The target was a CSD domain-containing protein from Brucellaceae.

Target sequence: MPLGKLKAWRNGYGFIETETGSDMFVHITAFQLAGEEPEVGAVYSYKNGIFKDKIIATHLKRVDEHGDG

Starting nanobody, numbered sequentially along the chain: QVQLQESGGGLVQPGGSLRLSCAASGGTISGSDMSWVRQAPGEGREWVSSIGPKGDITFYADSVKGRFTIARDNVKNTLYLLMDSLKSDDTAVYYCAKFDTTYEDGNKQHWGQGTQVTVSS

Folding the sequences together gives this model.
Amino acid sequence: MPLGKLKAWRNGYGFIETETGSDMFVHITAFQLAGEEPEVGAVYSYKNGIFKDKIIATHLKRVDEHGDG
Amino acid sequence: QVQLQESGGGLVQPGGSLRLSCAASGGTISGSDMSWVRQAPGEGREWVSSIGPKGDITFYADSVKGRFTIARDNVKNTLYLLMDSLKSDDTAVYYCAKFDTTYEDGNKQHWGQGTQVTVSS
């Protein structure tokens, strides 16, 4: 699963900086379906998907970067 | 401005192989992510694979992982998809896409015209 950091959030959508350095569009519904909140700076796993002929991020899951509690 | 033209599709038997090419003109693919997307009859488009600008980072849909290989040649300004172990479910029109690529740049995606792949006995 590719990883990306939510880099920017707007009203109802945002952009994930992907591992290639490109930004990928993500809609709030991807977070809602995942039970996640959009948090700028947080890292998510995602799948590439297609919506209205646009490659977008889907199936988000928050990735917890700290190993020890 | 960039124009993408796919080629290399055709009719192949199950288990066969094909290599698709996507030639770019009117602009360069250097510096951009590139993707393959397919559309089977009566279905929506499905993302297949993506490759980063240097060619060292690649991603695949689970349905093609281990069977398809994405590659790029930035000198020839061309994207490739090597398809092995083809199945009837791989029958689709295959499109290449160039991803323009920060949100400050308008986040545009440029698409080719498509090439037909048919896997049939």

The structures and binding outcomes described here, however plausible, were computed and never measured.

The first candidate carried F59I in the binder's CDR2, where the phenylalanine had rested against target P2 and E19. It ranked lower than the starting design, which remained the template. No reliable binding pose emerged, but the smaller, branched isoleucine may have covered the proline less well than a flat ring.

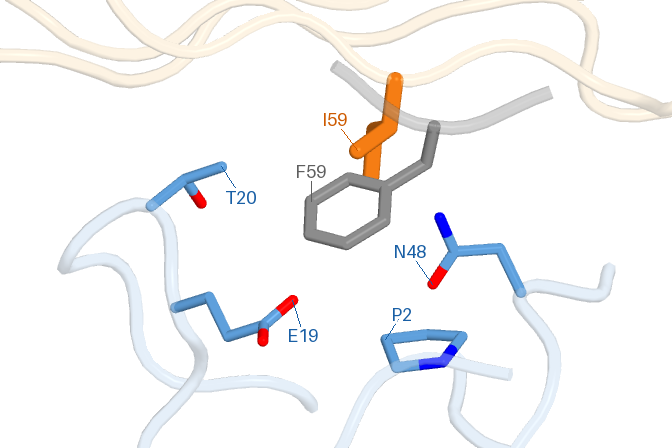
F59I near target P2 and E19, with the old side chain in gray, the new one in orange and target residues in blue. In every panel, a dashed line is a polar contact in that particular model; the text counts only contacts that most of the models share.

F99R and Q109D came together in CDR3. F99 had contacted target M24 and I55, while Q109 had lain against target K54 and I55 and hydrogen-bonded to the I55 backbone. The ranking was about level, so the template stayed. Both new residues bonded to that backbone, and R99 also reached the backbone of target D23. The added polar contacts may have offset the lost aromatic packing.

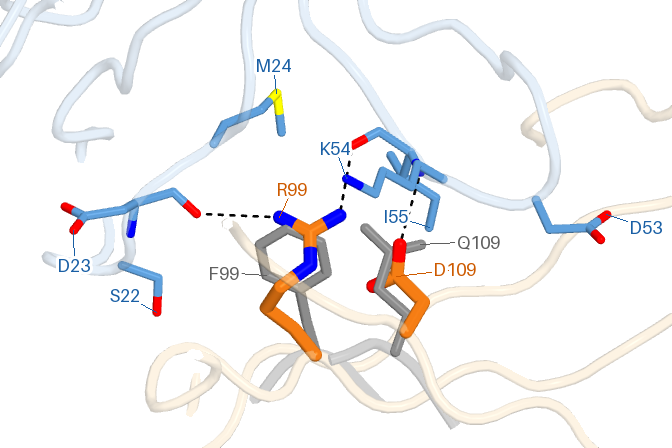
F99R and Q109D beside target D23, M24, K54 and I55.

Next, Q109Y was paired with D33Q in CDR1, where the aspartate had hydrogen-bonded to target loop residues T20 and S22. The pair ranked lower and could not be placed on the target with confidence. Both side chains had grown, so either might have disturbed a close hydrogen bond.

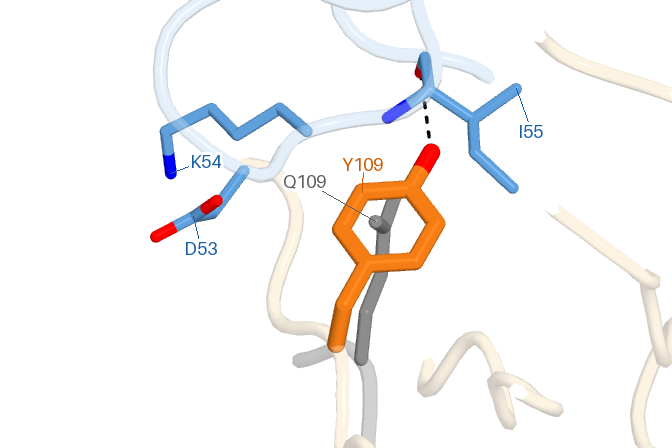
Q109Y with target D53, K54 and I55.

D33T changed the same aspartate on its own. This candidate ranked higher and became the template. Threonine kept the hydrogen bonds to target T20 and S22, and binder F99 gained contact with S22. A small, neutral hydroxyl probably suited this loop because it could bond without bringing negative charge near the target's acidic E19 and D23.

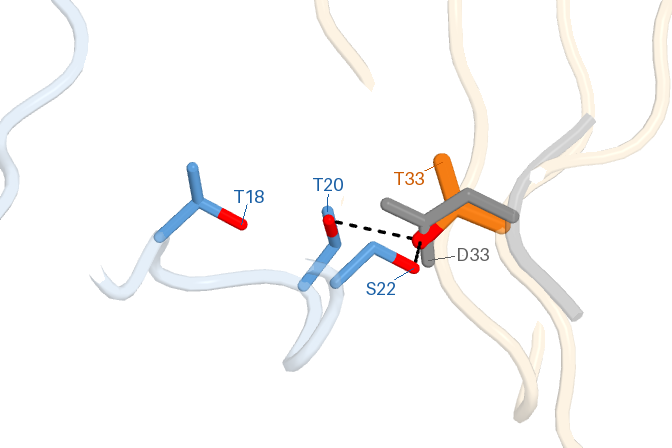
D33T next to target T18, T20 and S22.

Q109N shortened the CDR3 amide that had reached the backbone of target I55. The design ranked far lower than the new template, with no dependable pose. With one methylene fewer, the side chain may have struggled to make that bond while the rest of CDR3 stayed unchanged.

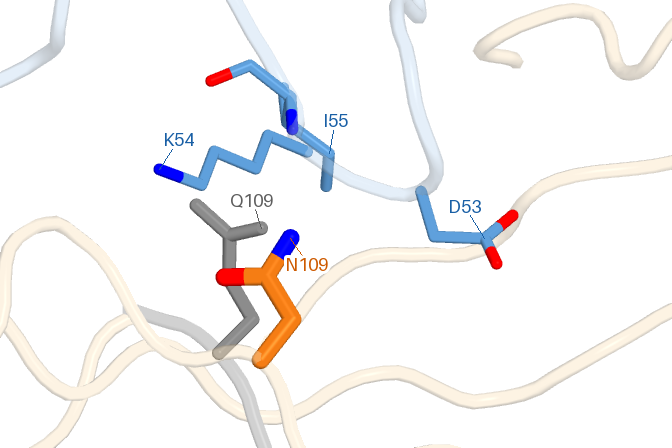
Q109N alongside target D53, K54 and I55.

Another candidate combined P53R, at a CDR2 proline touching target T20, with Q109Y, at the glutamine beside target K54 and I55. It ranked far lower. The complex was too uncertain to show why, although losing proline's rigidity and crowding the I55 backbone were both possible causes.

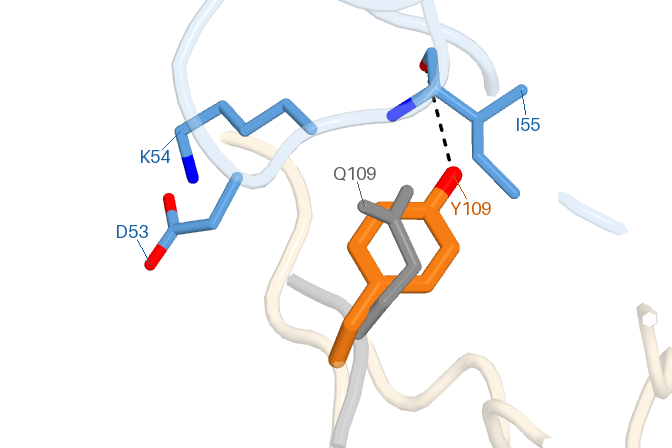
Q109Y and the target stretch from D53 to I55.

F59M replaced the CDR2 ring on target P2, and N107E replaced a CDR3 asparagine that, in this template, touched target M24 and F25 and bonded to the I55 backbone. Together they ranked far lower, without a trustworthy pose. A longer, charged side chain may have fitted poorly beside those hydrophobic residues, and the loss of the ring could also have contributed.

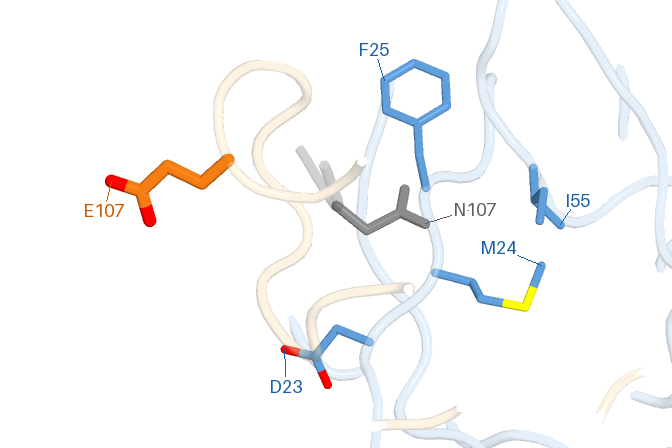
N107E near target M24, F25 and I55, with the candidate laid onto the template's pose.

T101Y and Q109Y put two tyrosines into CDR3, one where threonine had only grazed target S22 and one where glutamine had bonded to target I55. This combination ranked far lower. Its placement was unresolved, and a lack of room for the rings was only a tentative explanation.

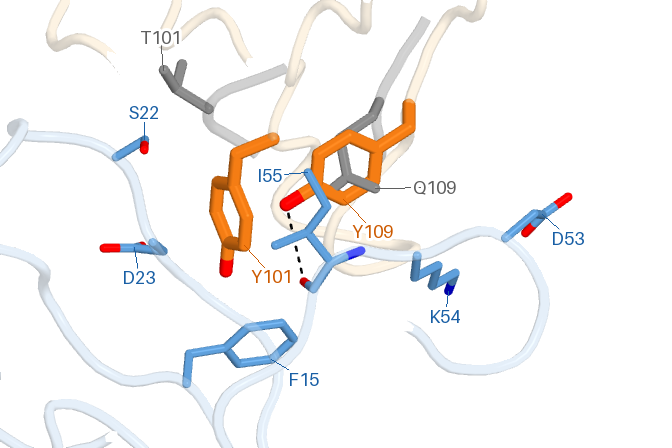
T101Y and Q109Y among target F15, S22, D23, K54 and I55.

I57N in CDR2 was accompanied by Y103F and D105F in CDR3. I57 had leaned on target T20, Y103 had covered target K7, A8, F15 and D23, and D105 had just brushed F15. The candidate ranked far lower and yielded no credible complex. Making position 57 polar or exposing a hydrophobic ring at 105 could have been costly, but the three effects could not be separated.

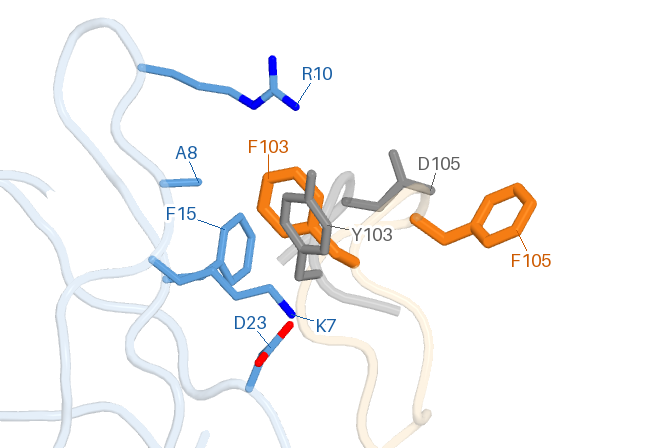
Y103F and D105F by target K7, A8, F15 and D23.

I57N was then tried with T101N in CDR3, altering the isoleucine on target T20 and the threonine at the edge of target S22. The result ranked lower. N57 hydrogen-bonded to the backbone of target E19, while N101 made only glancing contact with target G21, S22 and D23. The new bond may have been a poor exchange for the isoleucine's packing.

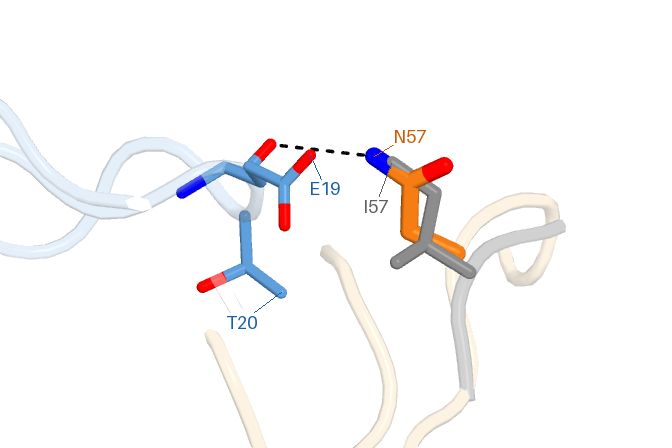
I57N beside target E19 and T20.

G106Y, N107Y and Q109W made three CDR3 positions aromatic. G106 had skimmed target F15 and F25, and both N107 and Q109 had bonded to the backbone of target I55. The design ranked far lower, leaving the D33T template in place. No convincing pose was found; the rings probably could not replace the two amides, and losing glycine may have restricted the loop.

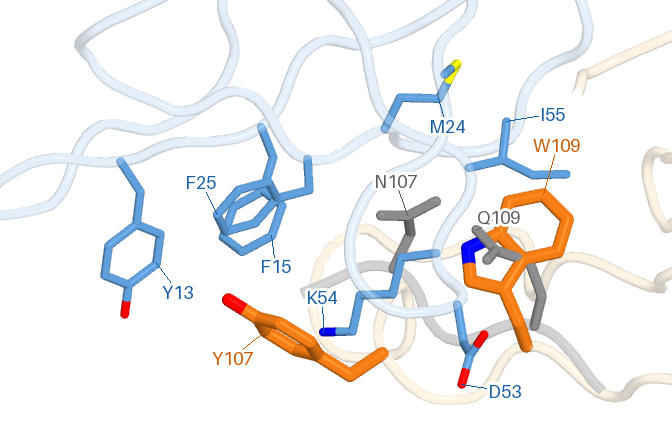
N107Y and Q109W near target F15, F25, K54 and I55, with the candidate superimposed on the template's pose.

F99L, Y103P and Q109N made three CDR3 side chains smaller. F99 had touched target S22, M24 and I55, Y103 had spanned target K7, A8, F15 and D23, and Q109 had held its bond to target I55. This set ranked higher, and all three substitutions passed into the template.

L99 still met target I55, P103 retained target K7, A8 and F15, and N109 preserved the backbone bond. Binder T101 gained packing against target F15, D23 and M24, although T33 and framework V37 lost some against target T20 and I55, respectively. Since Q109N alone had ranked far lower, its effect evidently depended on its neighbors. Leucine and the rigid proline may have let the loop settle where the shorter amide could reach.

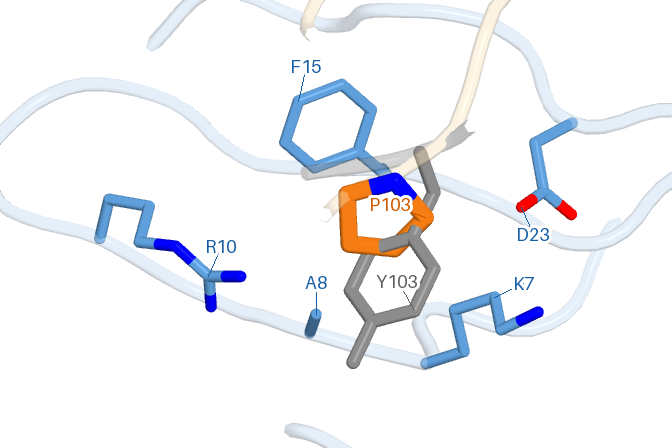
Y103P against target K7, A8, F15 and D23.

In CDR2, P53H and F59Y changed the proline on target T20 and the phenylalanine on target P2. The candidate ranked far higher and took over as the template. H53 lay against target T20 and G21, and its backbone hydrogen-bonded to that of T20. Binder T33 regained packing on T20 and added bonds to the target backbone at T20 and S22, while Y59 kept the P2 contact. A closer fit around this target loop was the likely benefit, though neither substitution was tested alone.

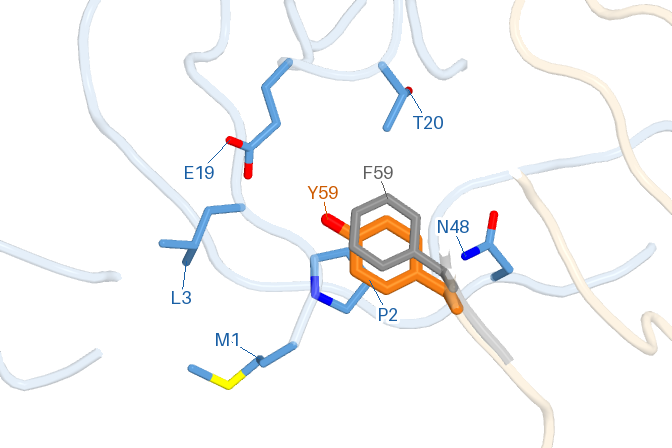
F59Y with target M1, P2, L3, E19 and T20.

H53P and P103Y restored two starting residues, replacing the CDR2 histidine on target T20 and G21 and the CDR3 proline on target K7, A8 and F15. The reversion ranked far lower. P53 scarcely reached the target loop, and binder T33 lost its bonds and packing with T20, while Y103 contacted target A8, R10 and F15. This supported the idea that H53 helped seat T33, without excluding a cost at position 103.

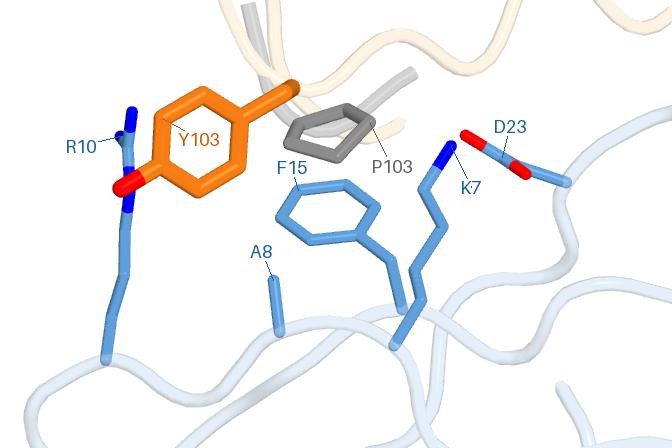
P103Y near target A8, R10 and F15.

Y59N in CDR2 was combined with N107H and N109D in CDR3. Y59 had sat on target P2, N107 had engaged target F25 and K54, and both asparagines had bonded to the backbone of target I55. The design ranked far lower. N59 and H107 made only faint contacts, whereas D109 kept the I55 bond and added a backbone bond with target D53. The losses at binder positions 59 and 107 therefore seemed the likelier causes.

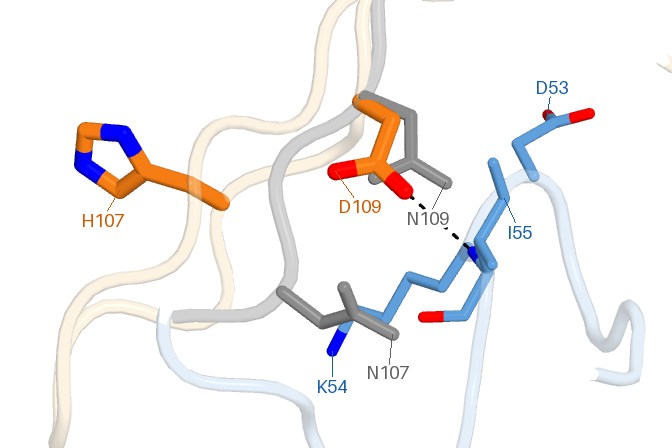
N107H and N109D at target D53, K54 and I55, with the template laid onto the candidate's pose.

G52N in CDR2 came with L99T and T101A in CDR3. G52 had lightly touched target T20, and L99 had contacted target I55 and bonded through its backbone to S22. T101 had nestled among target F15, D23 and F25, sharing a backbone hydrogen bond with D23. This candidate ranked far lower. N52 packed against target T20, but binder T33 lost its hold there, T99 hardly reached target I55, and A101 lost the F25 contact and D23 bond. The smaller CDR3 residues probably left gaps, and N52 may have displaced T33.

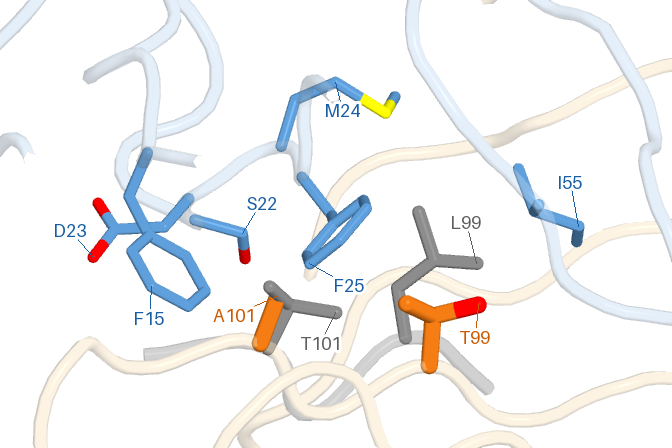
L99T and T101A among target F15, S22, D23, F25 and I55.

The best design overall was the template established by P53H and F59Y, which also carried D33T, F99L, Y103P and Q109N. It ranked far higher than the starting nanobody, and its interface was predicted with confidence.

Its sequence was: QVQLQESGGGLVQPGGSLRLSCAASGGTISGSTMSWVRQAPGEGREWVSSIGHKGDITYYADSVKGRFTIARDNVKNTLYLLMDSLKSDDTAVYYCAKLDTTPEDGNKNHWGQGTQVTVSS

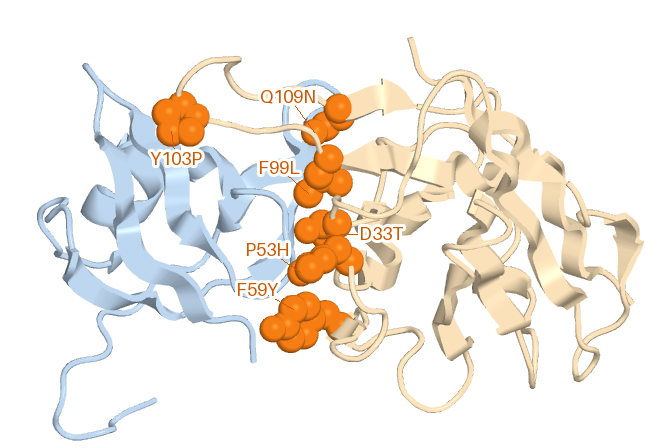
The whole final complex, with the target in pale blue, the binder in pale orange and side chains that differ from the start as orange spheres.

The predictions favored a binder that closely followed the target's exposed backbone. At the target's T20 to S22 loop, this meant a small, neutral hydrogen-bonding residue at binder position 33, the only gain traced to a single substitution, together with histidine at 53 and a hydrophobic residue at 57. An aromatic ring at binder position 59 suited target P2.

In CDR3, the favored combination was leucine at 99 against target I55, threonine at 101 against target F15, D23 and F25, and proline at 103 over target K7, A8 and F15. Amides at 107 and 109 bonded to the target's I55 backbone, with the suitable length at 109 depending on the rest of the loop. The unchanged framework completed the interface: V37, W47 and W111 covered the target's hydrophobic I50 and I55, and R45 formed a salt bridge with target D53.

The predictions disfavored removing the ring at binder position 59 or shortening Q109 by itself. Candidates with aromatics at 101, 107 or 109, asparagine at 57, or trimmed side chains at both 99 and 101 also ranked lower, though that evidence came only from combined substitutions.